Substitutions in a minibinder against a Ligilactobacillus putative minor capsid protein

The target was a putative minor capsid protein from Ligilactobacillus.

Target sequence: MIFPYRIPKAFCNQSVSIVLDGTKANLYGQKEKQPPINVDNVVFQLETIYSGDNNNRVKVADGTLFIFNQVSTPFPDIPVDSTGYIECEGEKYSISHISINKEPTSNNIWSYEVQVNAYQG

Starting binder sequence: SDEKMRELERLLRALKEVSGDNAELRLFYMQLRVMMKILRRMRRRRRRGDDDDDDDDAERLFFFVRRMGRPAERVLDRVLRERARRRRRRRRSS

Predicted structure:
């Protein structure tokens, strides 16, 4: 049975670029970045987390990117063990964890939850 | 609106309890859980008053999640009635 509801597209009014690390390292041990995946119609929620003192302006963000099948365009293929970063409104955020939400009886993915921290390079 | 939120939390708990043995309810539960995560976070920001959130967005999502709840309740009721009937048949066949 097709699930009758999905989050309204108008509520998913943000866009991100997802830049994943490749699976192979070069001769210097550096993983090459894959081409950016530009995804429209997502929800990206940040929580401000402070780190250090007044001498260190470290913006520590703990946030979650939600990507929904049949709402977000395109719906990307993101392996659960992926590393890399996302970019939203000119700011980069390091990927810390990826949750894949699958339909109970199939391998069909209906959403991703991508947790992020402040970008460390 | 706090009472309405408590109603949604009760529905989410009920779906969780029965979701393990019904694939349709498991999908309802998983999707509702994600939307409730988004909604709770928006409401926390609103209460603090130091976010630049759009109050209209939180209300729009809240009303959407409430509308989603009616079909989920209907499916839940159907599943609970079916479980009760299966228990009655098993007792008679033993």
């Amino acid at each position: 049975m097709i699930f009758p509801y999905r989050i309204p597209k108008a509520f998913c009014n943000q866009s991100v670029s997802i830049v994943l690390d490749g699976t192979k390292a070069n001769l210097y041990g550096q993983k090459e970045k894959q081409p950016p995946i530009n995804v429209d119609n997502v929800v990206f929620q940040l929580e401000t987390i402070y780190s250090g003192d007044n001498n260190n302006r470290v913006k520590v963000a703990d946030g979650t990117l939600f990507i929904f099948n049949q709402v977000s365009t395109p719906f990307p293929d993101i392996p659960v063990d992926s590393t890399g970063y996302i970019e939203c409104e000119g700011e980069k955020y390091s990927i810390s964890h990826i949750s894949i939400n699958k339909e109970p009886t199939s391998n069909n993915i209906w959403s991703y939850e991508v947790q992020v921290n402040a970008y460390q390079g | 609106s706090d009472e309405k939120m408590r109603e949604l939390e009760r529905l989410l708990r009920a779906l969780k309890e029965v979701s393990g043995d019904n694939a349709e309810l498991r999908l309802f539960y998983m999707q509702l859980r994600v939307m409730m995560k988004i909604l709770r976070r928006m409401r926390r920001r609103r209460r603090r008053g130091d976010d630049d959130d759009d109050d209209d967005d939180a209300e729009r999502l809240f009303f959407f999640v409430r509308r989603m709840g009616r079909p989920a309740e209907r499916v839940l009721d159907r599943v609970l009635r079916e479980r009760a009937r299966r228990r009655r048949r098993r007792r008679r066949s033993s």

All structures and binding outcomes were computed, and none came from experiment.

The first candidate combined Q31M and V34T in helix 2 and was predicted to improve binding. M31 kept the glutamine's contacts with target F3 and W110 and added Y5, while T34 lay against target F66, F68 and W110 as valine had. Methionine plausibly suited these aromatic surroundings better than a polar amide, although neither substitution was tested separately. Both were retained in the template, the best design so far and the basis for each new candidate.

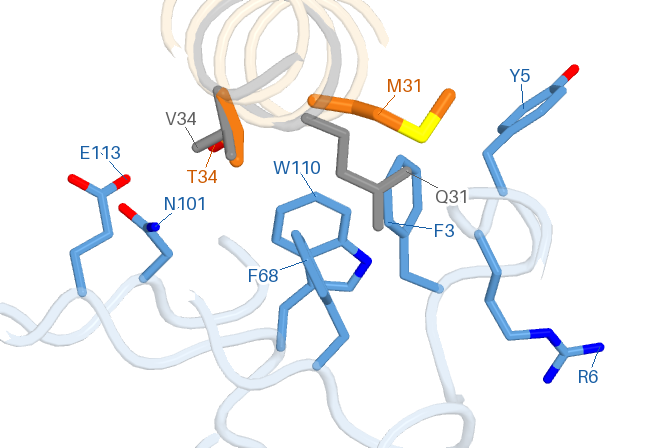
Q31M and V34T with target F3, Y5, F68 and W110, showing old side chains in gray, new ones in orange and target residues in blue. The close-ups each come from a single predicted structure, whose polar contacts are dashed; the text follows the consensus of the predictions, so the two can differ.

L27M in helix 2, together with M68V in helix 3, was expected to strengthen binding. L27 had touched target F3 and P104, and the longer, more flexible methionine also reached P4 and Y5. V68 rested on target Y5, whereas M68 had made no stable contact in the template. Either gain in nonpolar packing could have contributed, and both substitutions were carried forward.

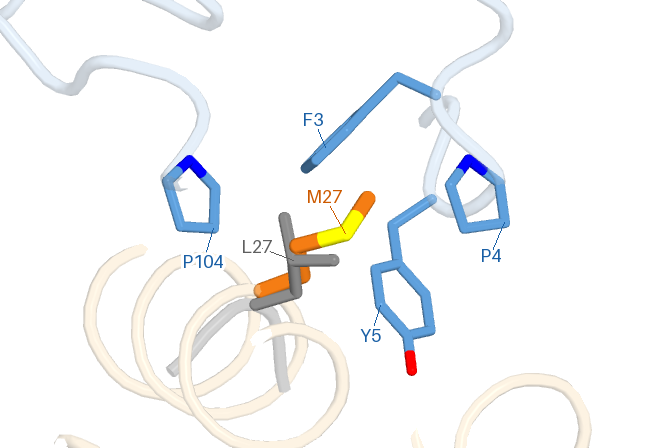
L27M with target F3, P4, Y5 and P104.

Taken alone, I38M in helix 2 gave a variant predicted to bind about as tightly as the template. M38 preserved isoleucine's packing on target Q45 and F66 and its backbone hydrogen bond to Q45, and added V43 and F68. Losses elsewhere, including the contact between binder M35 and target F68, may have offset this. The template was unchanged.

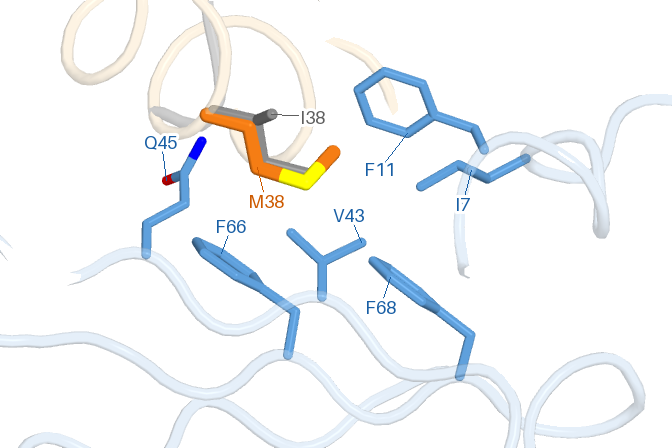
I38M with target V43, Q45, F66 and F68.

With V68Y and G69Y in helix 3, predicted affinity decreased. Y68 touched target P4 instead of Y5, and Y69 found no lasting partner where glycine had grazed Y5. Binder F28 also moved from target Y5 to F3. The added bulk may have disturbed packing around Y5, and the pair was discarded.

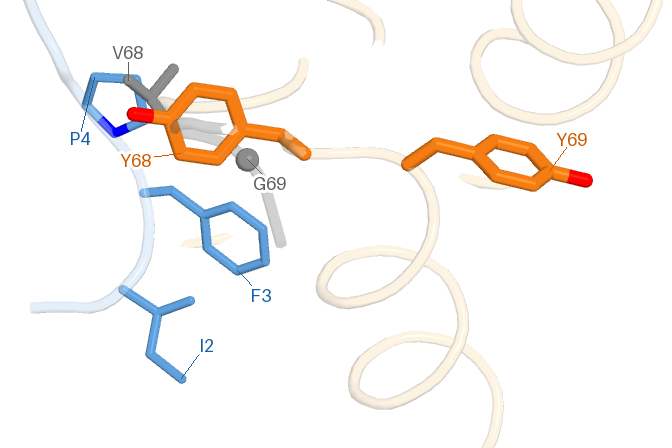
V68Y and G69Y with target I2, F3 and P4, the old binder overlaid on the new pose.

The K37Q and R41E substitutions in helix 2 largely spared modelled affinity. Q37 stayed on target F66 but gave up lysine's salt bridge to E113. E41 still touched target Q45, but lost arginine's salt bridge to D62 and its hydrogen bonds to the target backbone, and sat near the like charge of E47. A new salt bridge from binder R33 to target E113 may have compensated in part. Neither substitution was kept.

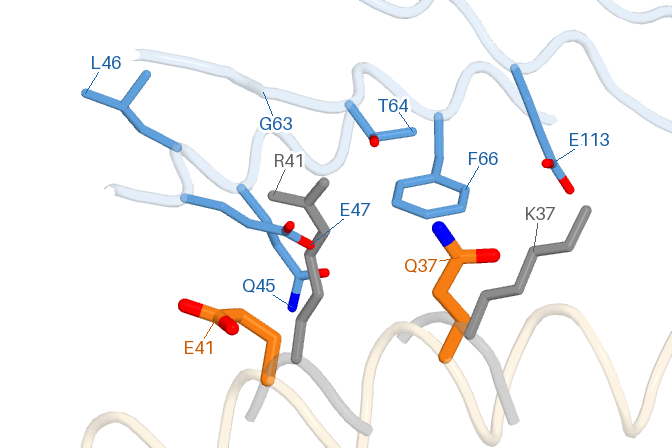
K37Q and R41E with target Q45, E47, F66 and E113.

The binder with F28Y and I38M, both in helix 2, roughly matched the template in predicted affinity. The ring at position 28 moved from target Y5 to F3. M38 added target I7, V43 and F68, while binder M35 lost I7 and F68, suggesting that packing had merely been redistributed. The template stood.

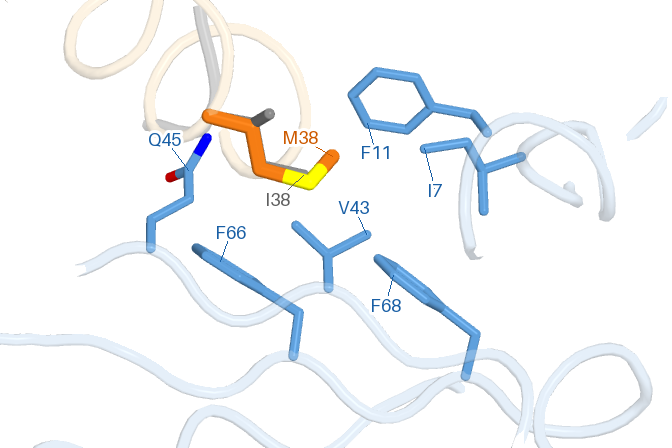
I38M with target I7, V43, Q45, F66 and F68.

The next candidate, F28W with I38L, was predicted to worsen binding greatly. The binder shifted on the target, with W28 touching target P104 as well as Y5. L38 lay against target I7, V43 and F68, having lost Q45, F66 and the backbone hydrogen bond. Either the larger ring or the altered branching could have displaced helix 2, and the candidate was dropped.

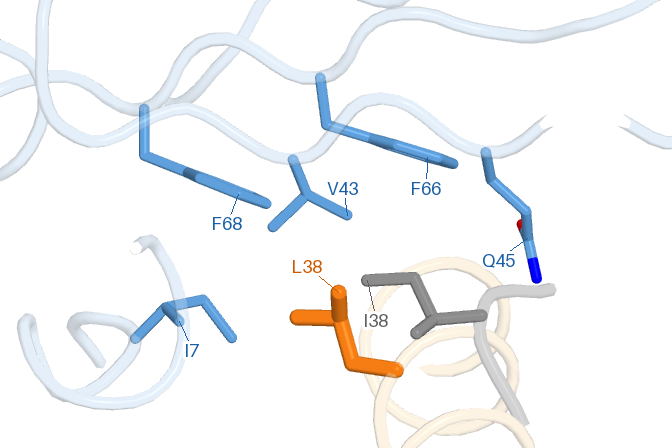
I38L with target I7, V43, Q45, F66 and F68.

I38L by itself was expected to weaken binding sharply and was not adopted. Leucine still packed on target Q45 and F66, but the backbone hydrogen bond to Q45 disappeared, and binder M27 lost target P4 and Y5. Since methionine had been tolerated, hydrophobicity alone seemed insufficient here. Leucine branches one carbon farther out than isoleucine and may have fitted poorly where an unbranched chain could adapt.

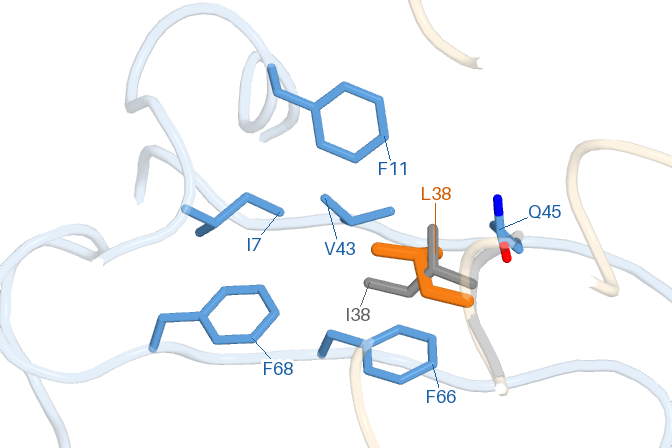
I38L with target V43, Q45, F66 and F68.

Taken together, F64W and V68Y in helix 3 gave a variant predicted to bind far less tightly than the template. F64 had covered target R6, I7 and P8, whereas W64 touched P8 and F11. Y68 kept target Y5 and formed a hydrogen bond to the R6 backbone, but the two larger rings may have crowded this stretch. Both candidates containing V68Y had thus fared poorly, though it was never tested alone. The template was retained.

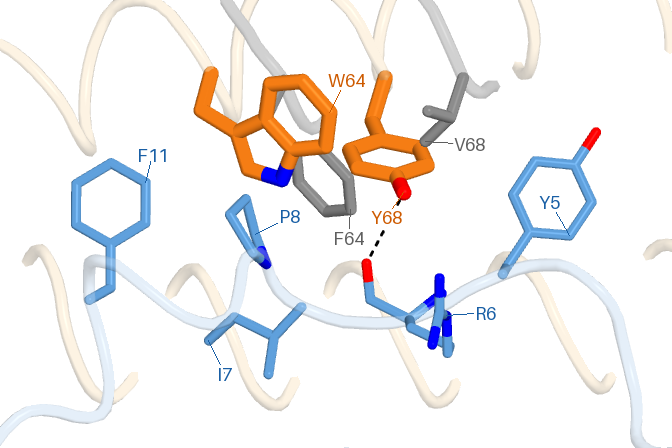
F64W and V68Y with target Y5, R6, I7, P8 and F11.

With M27E and R41L in helix 2, computed affinity fell. The pose shifted, and E27 kept only target P104, losing F3, P4 and Y5. L41 touched target Q45 but could not reproduce arginine's hydrogen bonds or its salt bridge to D62. A carboxylate probably suited the nonpolar patch around position 27 poorly, although the two effects could not be separated. Neither substitution was carried forward.

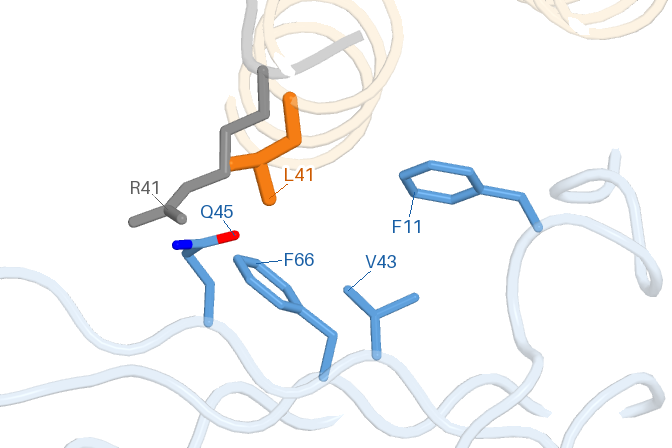
R41L with target F11, V43, Q45 and F66, the old binder overlaid on the new pose.

F28E in helix 2 and A72F in helix 3 severely compromised predicted affinity. E28 lay against target F3, where phenylalanine had packed on Y5. F72 pressed on Y5, which alanine had only brushed, and binder M27 lost target P4 and Y5. Placing a charge beside an aromatic ring, adding bulk at position 72, or both may have been responsible. The pair was set aside.

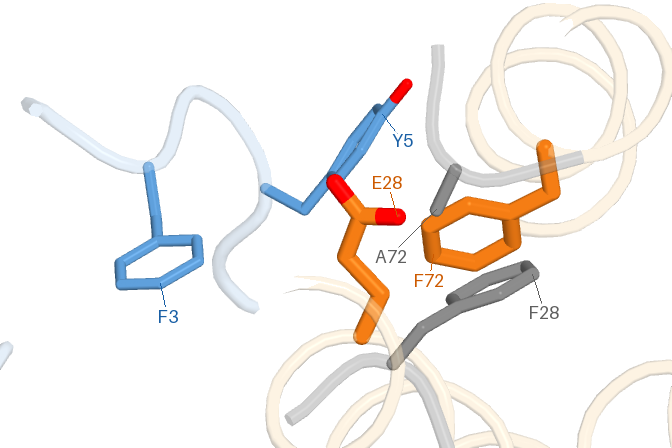
F28E and A72F with target F3 and Y5.

The binder with F64Y in helix 3 was predicted to outbind the template. Y64 remained on target P8 and exchanged phenylalanine's packing on R6 and I7 for a hydrogen bond to the R6 backbone. The hydroxyl probably supplied this polar anchor with little added bulk. Binder E24 and M27 also gained contact with target M1, although M27 lost P4 and Y5. This candidate became the template.

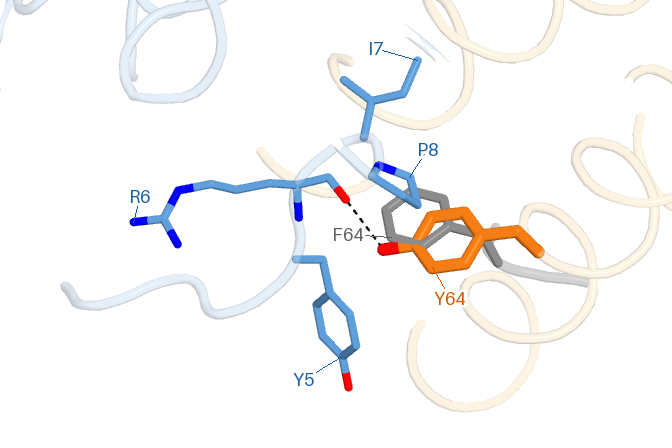
F64Y with target Y5, R6, I7 and P8.

On this template, I38M with R41N was predicted to leave binding essentially alone. M38 reproduced isoleucine's contacts with target V43, Q45, F66 and F68. N41 kept target Q45 and touched E47, but lacked arginine's hydrogen bond to T64. Position 41 again appeared to accept another polar residue, and the template did not change.

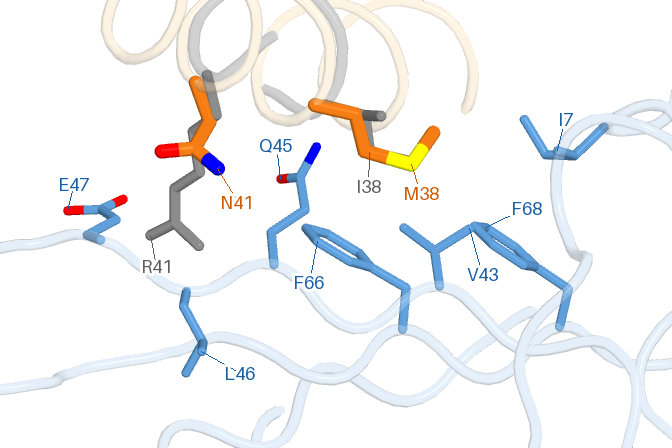
I38M and R41N with target V43, Q45, E47, F66 and F68.

I38M paired with R83I in helix 3 was expected to weaken binding considerably and was not retained. M38 kept the same target partners, and neither residue at position 83 made steady contact with the target. The contacts did not explain the decline. Methionine's earlier tolerance cast suspicion on R83I, which might have affected the binder's own fold or surface charge.

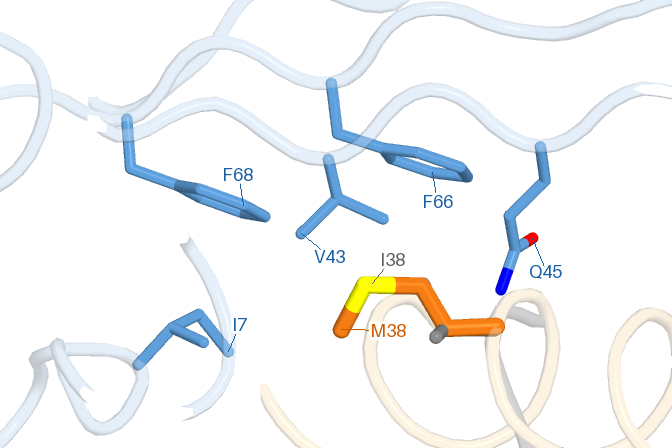
I38M with target V43, Q45, F66 and F68.

Taken alone, R60L in helix 3 gave a variant predicted to bind less tightly than the template. Both side chains packed on target F11, so the local contacts offered no clear explanation, although leucine could not offer the ring a cation–π interaction. Farther away, binder E24 lost target M1 and binder F28 lost target F3. Arginine was kept.

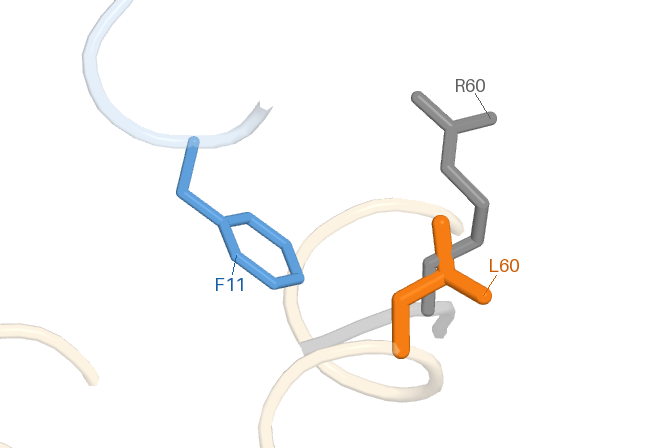
R60L with target F11.

With I38M as the only change to this template, predicted affinity stayed about level. The four target partners and the backbone hydrogen bond to Q45 persisted. Binder M31 and M35 gained target I7, while binder K37 lost target F66. The result further implicated R83I in the earlier decline, and isoleucine remained in place.

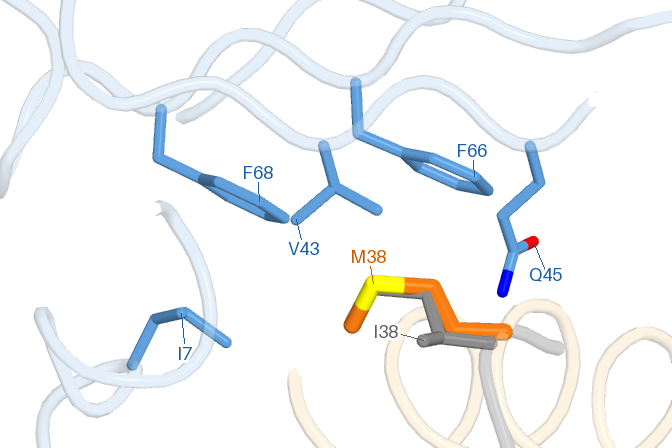
I38M with target I7, V43, Q45, F66 and F68.

The best design overall carried L27M, Q31M, V34T, F64Y and M68V. It had a confidently modelled interface and was predicted to bind far better than the starting binder.

Final binder sequence: SDEKMRELERLLRALKEVSGDNAELRMFYMMLRTMMKILRRMRRRRRRGDDDDDDDDAERLFFYVRRVGRPAERVLDRVLRERARRRRRRRRSS

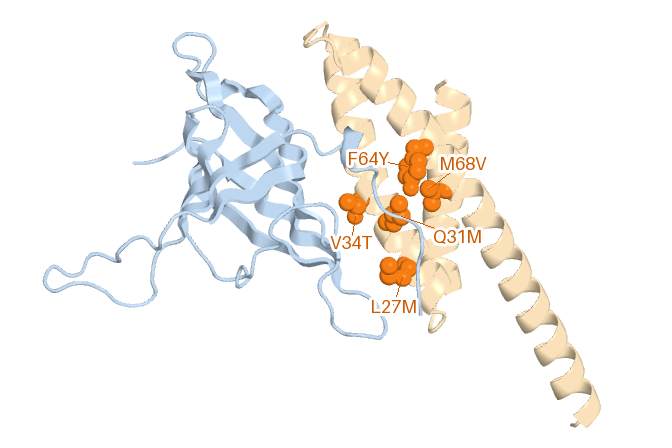
The final complex, with the target in pale blue, the binder in pale orange and side chains differing from the start as orange spheres.

Overall, the predictions favored a binder whose helix 2 covered the target's aromatic surface with closely fitting, mostly nonpolar side chains. The preferred combination had methionines at binder positions 27 and 31 against target F3, P104 and W110, phenylalanine or tyrosine at 28, and a compact threonine at 34 against target F66, F68 and W110. Position 38 called for isoleucine or methionine beside target Q45 and F66. Binder K37 and R44 formed salt bridges with target E113 and E47, although positions 37 and 41 tolerated other polar residues. On helix 3, the predictions favored tyrosine at 64 to bond with the target R6 backbone, a small valine at 68 against target Y5, and arginine at 60 beside target F11. They disfavored I38L, R60L and probably R83I. Acidic residues at 27 or 28 and larger rings at 28, 64, 68, 69 or 72 also appeared best avoided, though that evidence came only from paired substitutions.